# A nanobody against the phage ORF5 protein of Turicimonas muris

A tryptophan, the only one in the target sequence, sat on a strand in the site that this nanobody (VHH) addressed on the phage ORF5 protein from Turicimonas muris. The site also took in neighbouring strands, a helix bearing small hydrophobic side chains, and the loop at the N-terminus. All structures and binding changes came from computation, and none was measured at the bench.

Target sequence, possibly a single domain of the protein: MNEFTNTSTDNSKFLFAIFDSVANEYNPPVAFPSVAVAVRFFGDLCKKDPVISAHPADFRLDWIGSFNCSSGFIVSLDKPGIVAKASDFFPTE

Starting nanobody: QVQLQESGGGLVQAGGSLRLSCAASGSPVSRMIATWYRQAPGKQREWVATMLTNGFIKYASSVEGRFTLSRDNAKNTVYLQMNSLKPEDTAVYYCNLLRRTTEYWGQGTQVTVSS

Predicted structure:
Amino acid sequence: MNEFTNTSTDNSKFLFAIFDSVANEYNPPVAFPSVAVAVRFFGDLCKKDPVISAHPADFRLDWIGSFNCSSGFIVSLDKPGIVAKASDFFPTE
Amino acid sequence: QVQLQESGGGLVQAGGSLRLSCAASGSPVSRMIATWYRQAPGKQREWVATMLTNGFIKYASSVEGRFTLSRDNAKNTVYLQMNSLKPEDTAVYYCNLLRRTTEYWGQGTQVTVSS
């Protein structure tokens, strides 16, 4: 994949984690080059994961920080940001 | 479908200001994640700032404190206010709007900062 459409020029990736509002906890984070790629990954996961499919109101994907692939350093956002809700991928239309 | 038009670029002296606009039609920007990227000649595209649908904003460290991302839902437009511009801010600036998994891109607007 050409990184032309991605957000990072300094060998960094953005970190995302799925929040389960019933368990009140995040899953371990995953790194992606952009918010758009992370949202696509989450949408695909929502369709195949039976717990999320059954309870989409309970799950969201949050942007939580960045990861420098050269240094290994992690930088947290000052607070997580919601980038997608699982319910967005289960059409009512 | 969503269509967008970028504007507001130009030539400005160092220390000056510009406001870039990303006007959308076809869907409300309030339901989209808005991102600005920039690309200088010979370099890879660089993330500048992102506004989430709830209004939460994050900036690249190179622009934080100088650039302000905002939106006007009545005009269906996202703005990037660029203050204290430096020659290293010279680039083509691209607006990206994300609705669910679909990305929409502008053609880019040139910003040139002279010393």

Residues were numbered sequentially along each chain, without an antibody numbering scheme. Every edit was made in the binder and compared with the parent sequence, the best design up to that point.

## CDR3 and the target helix

The predicted binding outcome for Leu98Tyr, with the parent sequence as the point of comparison, was a large loss. Leu98, in CDR3, had rested against the target's helical Val35, Ala36 and Val39. With tyrosine, the binder could not be placed reliably on the target. The long, rigid ring probably did not fit against this shallow surface.

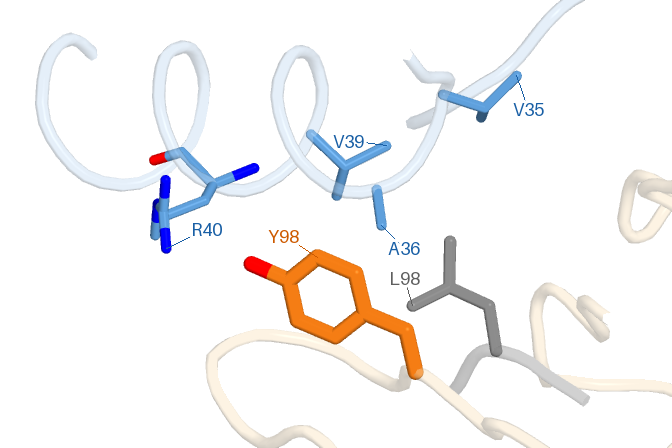
Leu98Tyr beside target Val35, Ala36, Val39 and Arg40, with the old side chain in gray, the new one in orange and the target's residues in blue. The close-ups each come from a single predicted structure, whose polar contacts are dashed; only those that persist from model to model count as bonds in the text.

## CDR2, CDR1 and the target strands

The thing to know about Thr50Ala was that it greatly weakened the modelled interaction with the target. Thr50, in CDR2, had lain against the target's tryptophan, Trp63, and the alanine variant gave no dependable complex. Alanine lacks both the hydroxyl and the methyl branch of threonine, so this trial alone could not say which mattered.

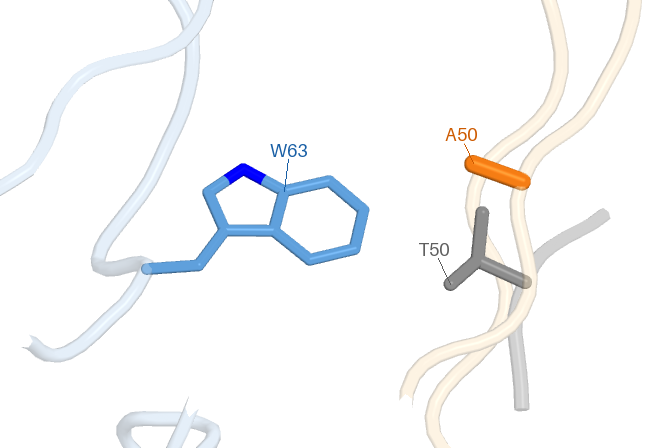
Thr50Ala next to target Trp63.

Modelling suggested that, upon Thr50Ser, the binder lost much of its affinity for the target. The contact with target Trp63 again gave way to an uncertain placement. Since serine keeps the hydroxyl, the two trials together pointed to threonine's methyl branch, which may have filled space against the indole ring or steadied the binder's own backbone.

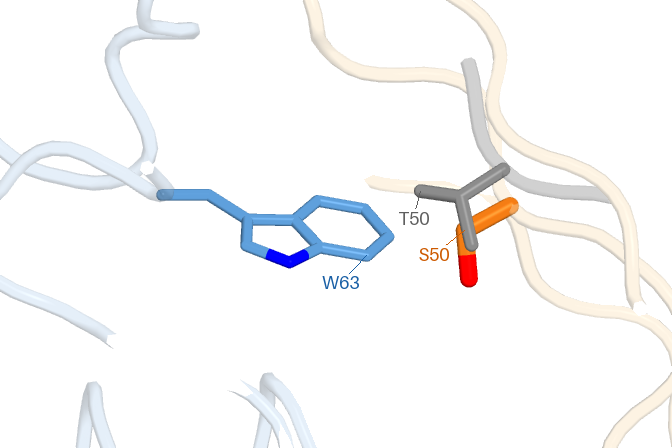
Thr50Ser next to target Trp63.

Swapped into the parent sequence, Leu52Phe severely impaired predicted binding. Leu52, also in CDR2, had covered the target's Gly81 and Val83. Glycine has no side chain and lets a partner come close to the backbone, a place where a flat aromatic ring may have been too large. No convincing arrangement emerged for the variant.

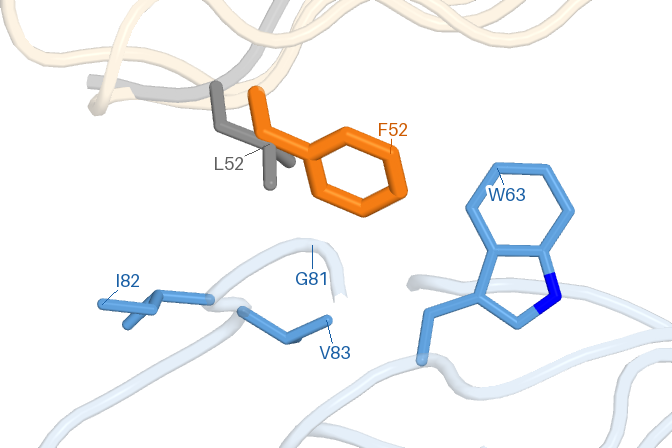
Leu52Phe among target Trp63, Gly81, Ile82 and Val83.

For Ile33Arg, the computed outcome against the parent sequence was a large loss. Ile33, in CDR1, had bridged the target's Val35 on the helix and Val83 on a strand. The arginine variant had no well-defined position on the target. A long, flexible side chain was presumably a poor substitute for a compact one between these valines, which also offered nothing to offset its charge.

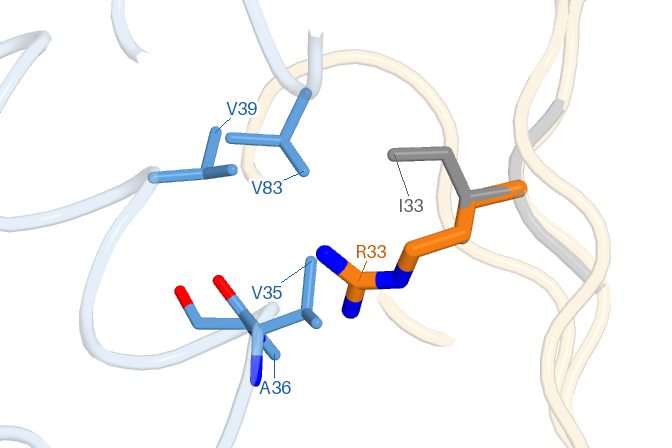
Ile33Arg, with the variant laid onto the earlier design's pose, near target Val35, Ala36, Val39 and Val83.

## The far end of CDR3

The main point about Glu103Ser was that it weakened the predicted interaction. Glu103 had leaned on the target's Ala36, which the shorter serine only grazed. Elsewhere, the binder's framework Glu46 lost its contact with target Thr9. Reduced reach toward the helix was one possible cause, and removal of the negative charge was another.

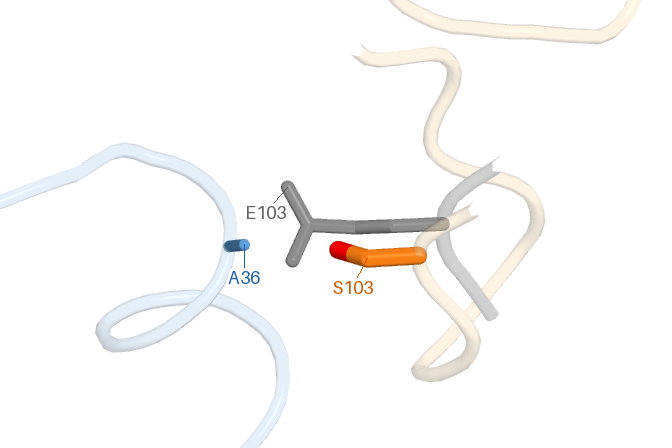
Glu103Ser beside target Ala36.

Modelling indicated that the binder also lost affinity upon Glu103Leu. Leucine kept the contact with target Ala36, but the binder shifted and its Leu98 came away from target Val35. Touching Ala36 was evidently not enough. Both replacements at position 103 removed the carboxylate, so charge or glutamate's particular shape may have mattered, although no salt bridge was seen.

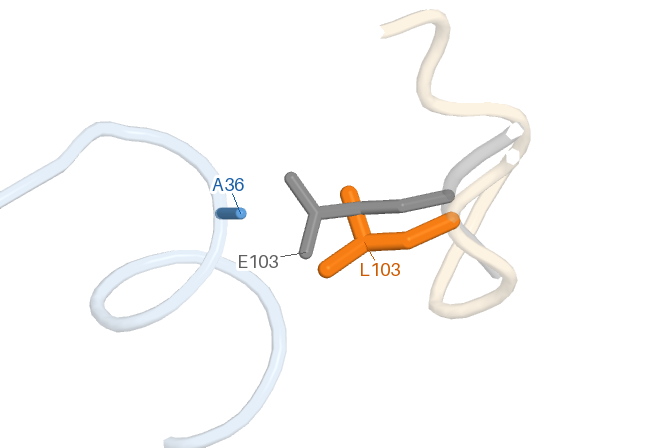
Glu103Leu beside target Ala36.

Introduced into the parent sequence, Thr101Val left predicted binding about the same. Thr101 had sat against the target's Val39 and Arg40, whereas valine met target Phe89. The two side chains are nearly the same shape, and one contact may simply have compensated for the others. The threonine hydroxyl appeared dispensable, but with no gain the edit was not kept.

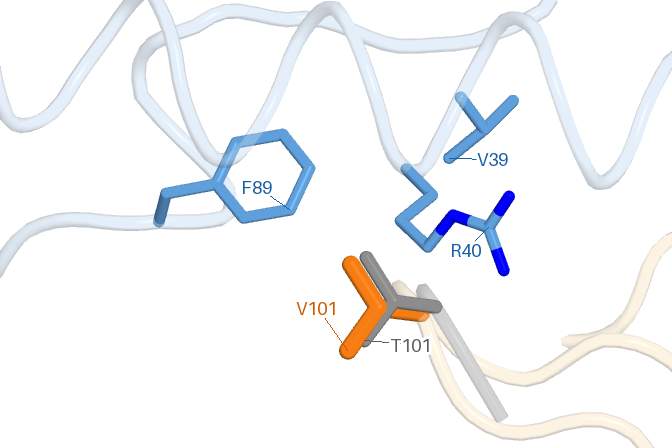
Thr101Val among target Val39, Arg40 and Phe89.

## Around the CDR2 turn

The computed binding outcome for Leu52Met was a large loss relative to the parent sequence. Where leucine had covered target Gly81 and Val83, methionine yielded no trustworthy model of the complex. It is hydrophobic and similar in volume, but unbranched and more flexible, which suggested that this spot needed a particular shape as well as a nonpolar surface.

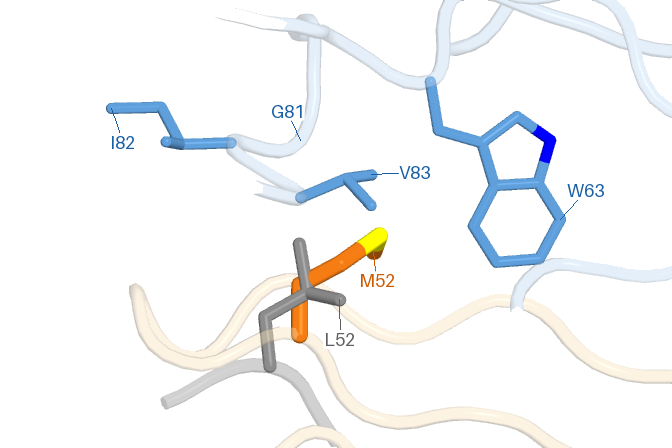
Leu52Met among target Trp63, Gly81, Ile82 and Val83.

What stood out about Leu52Thr was that it weakened the modelled interaction, though less drastically than methionine or phenylalanine had. Leucine's firm contact with target Gly81 and Val83 became a light brush with Ile82 and Val83, and the binder moved. Threonine seemed small enough to be accommodated but too short to fill the space.

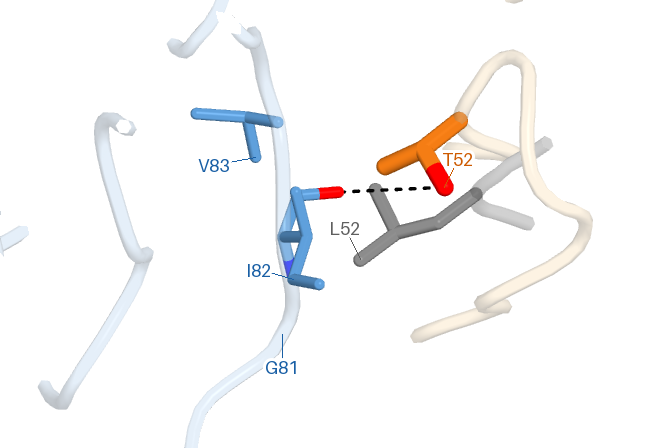
Leu52Thr near target Gly81, Ile82 and Val83.

Modelling suggested that, upon Asn54Asp, the binder gained affinity for the target. Neither residue at this CDR2 position made a persistent target contact, and the binder's Glu46 lost its contact with target Thr9, so the contacts did not explain the gain. An effect on loop shape or longer-range electrostatics was conceivable. Asp54 was carried forward in the new parent sequence.

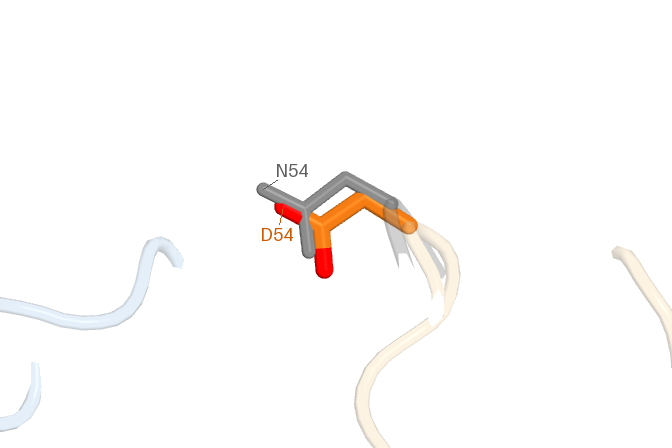
Asn54Asp, with no target residue close enough to be drawn.

## The hydrophobic patch across helix and strands

Swapped into the parent sequence that now held Asp54, Leu98Val boosted predicted binding. Leucine had touched target Val35, Ala36 and Val39, while valine kept only Ala36. The binder shifted, and its Thr101 left target Val39. In exchange, the binder's Glu46 reached target Thr7, and its Trp47 and Lys58 both met target Phe4.

The smaller side chain may have let the nanobody settle toward the target's N-terminal loop, a reading consistent with the loss seen for bulky tyrosine. The benefit apparently arose away from the edited residue, which itself touched less of the target. Val98 joined Asp54 in the parent sequence.

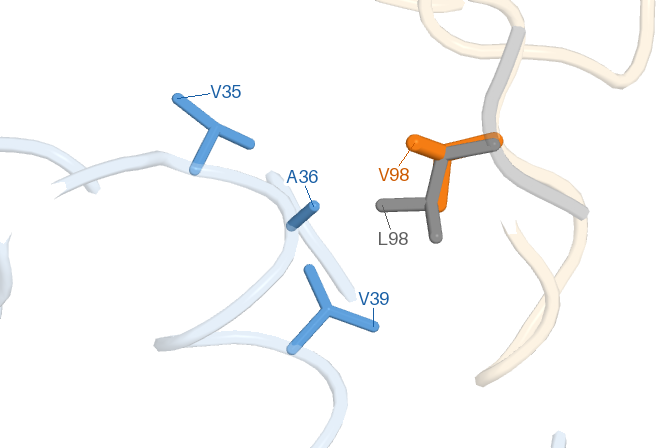
Leu98Val beside target Val35, Ala36 and Val39.

Measured in the models against this new parent sequence, the predicted outcome for Ile33Met was a large loss. Isoleucine had still spanned target Val35 and Val83, and with methionine the complex became uncertain. Because methionine is uncharged, charge alone could not account for the losses at this position. Both it and arginine lack isoleucine's compact, beta-branched shape, the likelier requirement.

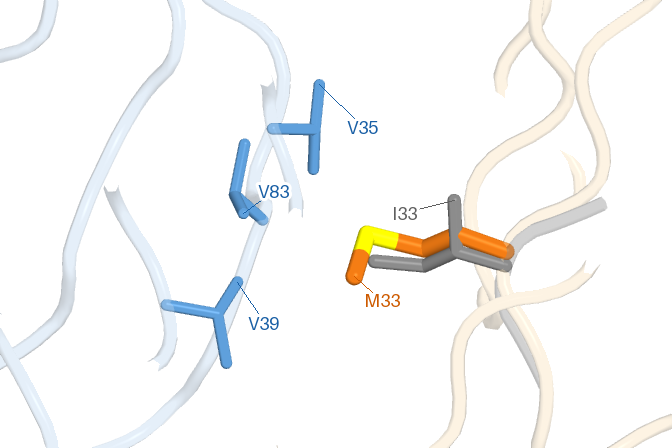
Ile33Met near target Val35, Val39 and Val83.

The thing to note about Leu52Ala was that it sharply weakened the computed interaction. In this parent sequence, Leu52 reached target Trp63 as well as Gly81 and Val83. Alanine retained only Val83, and the binder was displaced. With larger, more flexible and smaller replacements all faring worse, leucine's combination of length and branching appeared to match the site closely.

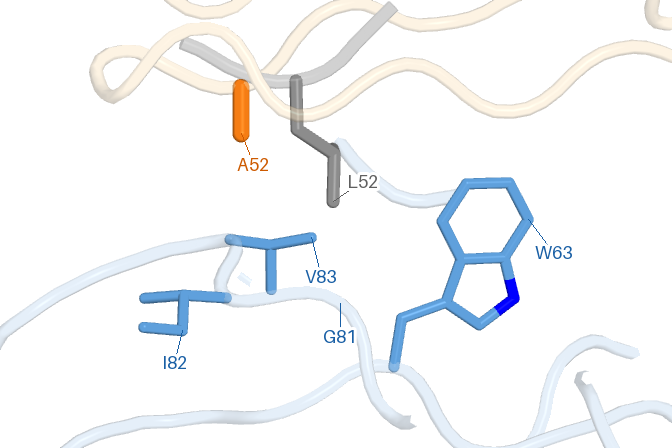
Leu52Ala among target Trp63, Gly81, Ile82 and Val83.

## The rim of the interface

According to the modelling, the binder retained its affinity upon Arg31Lys. Neither side chain at this CDR1 position engaged the target consistently, and the exchange preserved the positive charge, so there was probably little to disturb. The parent sequence kept Arg31.

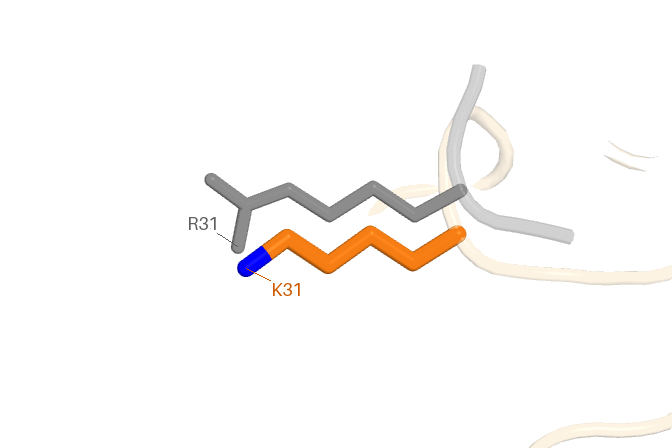
Arg31Lys, with no target residue near enough to be shown.

Placed in the parent sequence, Tyr59Phe did not appreciably alter predicted binding. Both rings at this CDR2 position only skimmed target Phe4, and the tyrosine hydroxyl seemed to add little. A backbone-to-backbone hydrogen bond appeared between the binder's Trp47 and target Asn6, but brought no net benefit. The edit was not carried forward.

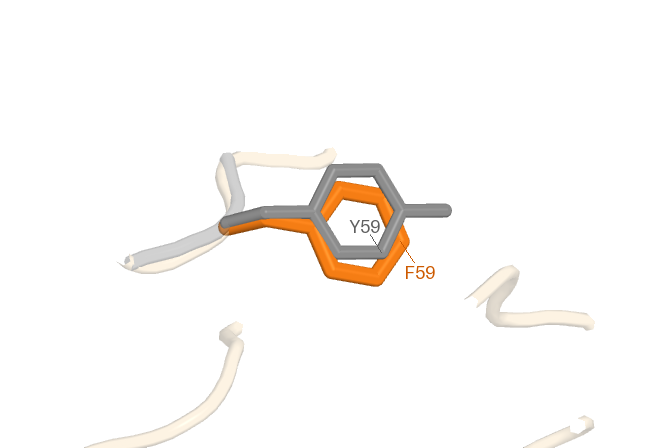
Tyr59Phe, with no target residue within drawing range.

The predicted binding outcome for Arg100Lys, set against the parent sequence, was a wash. Arg100, in CDR3, had hydrogen-bonded to the backbone of target Asp88 and lain against Phe89. Lysine made only glancing contact with those residues and Val39, while the backbone bond between binder Trp47 and target Asn6 appeared again. Either arginine's contacts contributed little or the new bond made up for them. Arg100 stayed.

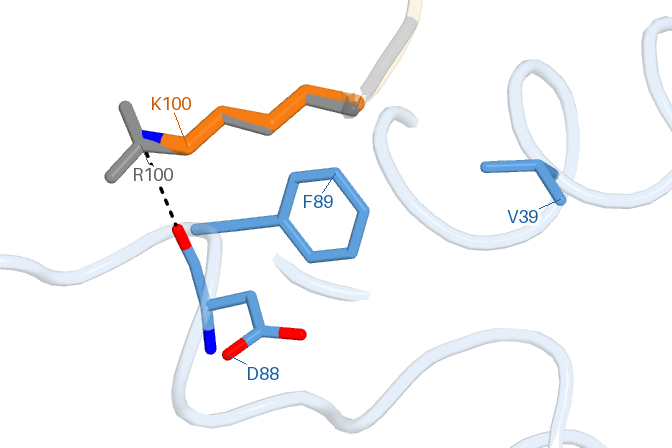
Arg100Lys near target Val39, Asp88 and Phe89.

## CDR2 and the loop around target Lys79

The key point about Phe56Thr was that it greatly weakened the modelled interaction. Phe56 had rested on the target's Leu77 and Lys79, and threonine held no lasting contact. The binder shifted, its Lys58 left target Phe4, and its framework Ser61 lost both a contact with target Glu3 and a hydrogen bond to the Phe4 backbone. The ring may therefore have braced the orientation that allowed those more distant contacts.

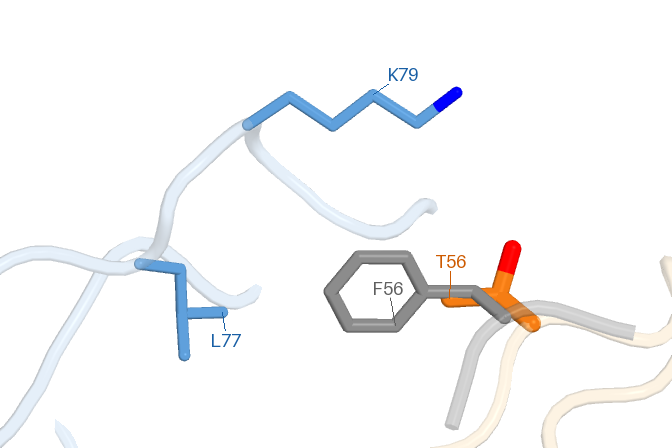
Phe56Thr beside target Leu77 and Lys79.

Modelling suggested that, upon Phe56Tyr, the binder retained its affinity for the target. Tyrosine met target Leu77 and Lys79 as phenylalanine had. Taken with the threonine result, this implied a need for a broad ring, which can lie along leucine and the hydrocarbon stem of lysine, with an added hydroxyl making little difference. The parent sequence kept Phe56.

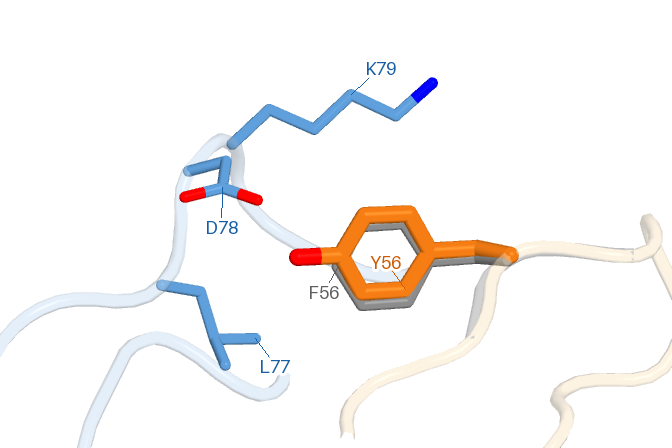
Phe56Tyr beside target Leu77, Asp78 and Lys79.

## The design and its site

The best design overall carried Asn54Asp and Leu98Val. Its predicted binding was far better than that of the starting nanobody, and its interface was modelled with confidence.

Final nanobody: QVQLQESGGGLVQAGGSLRLSCAASGSPVSRMIATWYRQAPGKQREWVATMLTDGFIKYASSVEGRFTLSRDNAKNTVYLQMNSLKPEDTAVYYCNLVRRTTEYWGQGTQVTVSS

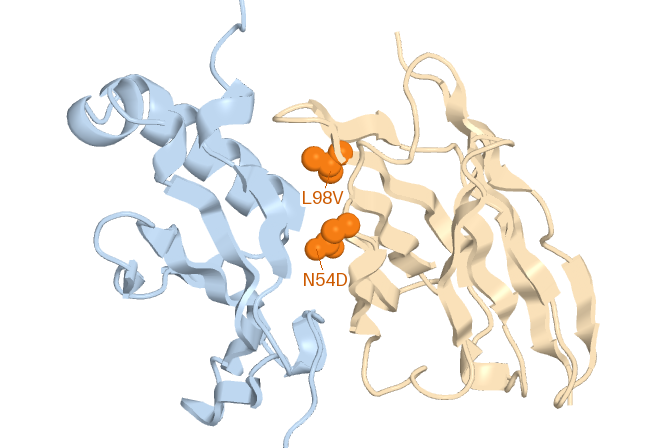
The whole final complex, with the target in pale blue, the binder in pale orange and the side chains that differ from the start as orange spheres.

The predictions favored a closely fitted, largely hydrophobic centre. Target Trp63 was surrounded by the binder's Trp47, Thr50, Leu52 and Lys58, with Leu52 also covering target Gly81 and Val83, and Ile33 joining target Val83 to Val35. The binder's Gln44, Glu46, Trp47, Lys58 and Ser61 lined the target's N-terminal loop. None of these five was edited, so their roles rested on modelled contacts alone.

Among the side chains tried, the predictions favored branched ones at the centre: isoleucine at binder position 33, threonine at 50 and leucine at 52. They also favored an aromatic ring at 56 against target Leu77 and Lys79, a small valine at 98 and glutamate at 103 against target Ala36, and aspartate at 54 for reasons the contacts left open. Positions 31, 59, 100 and 101 tolerated conservative exchanges. The changes to avoid, as modelled, were aromatic bulk at 52 or 98, long flexible side chains at 33 or 52, shortening at 50, 52 or 56, and serine or leucine in place of Glu103.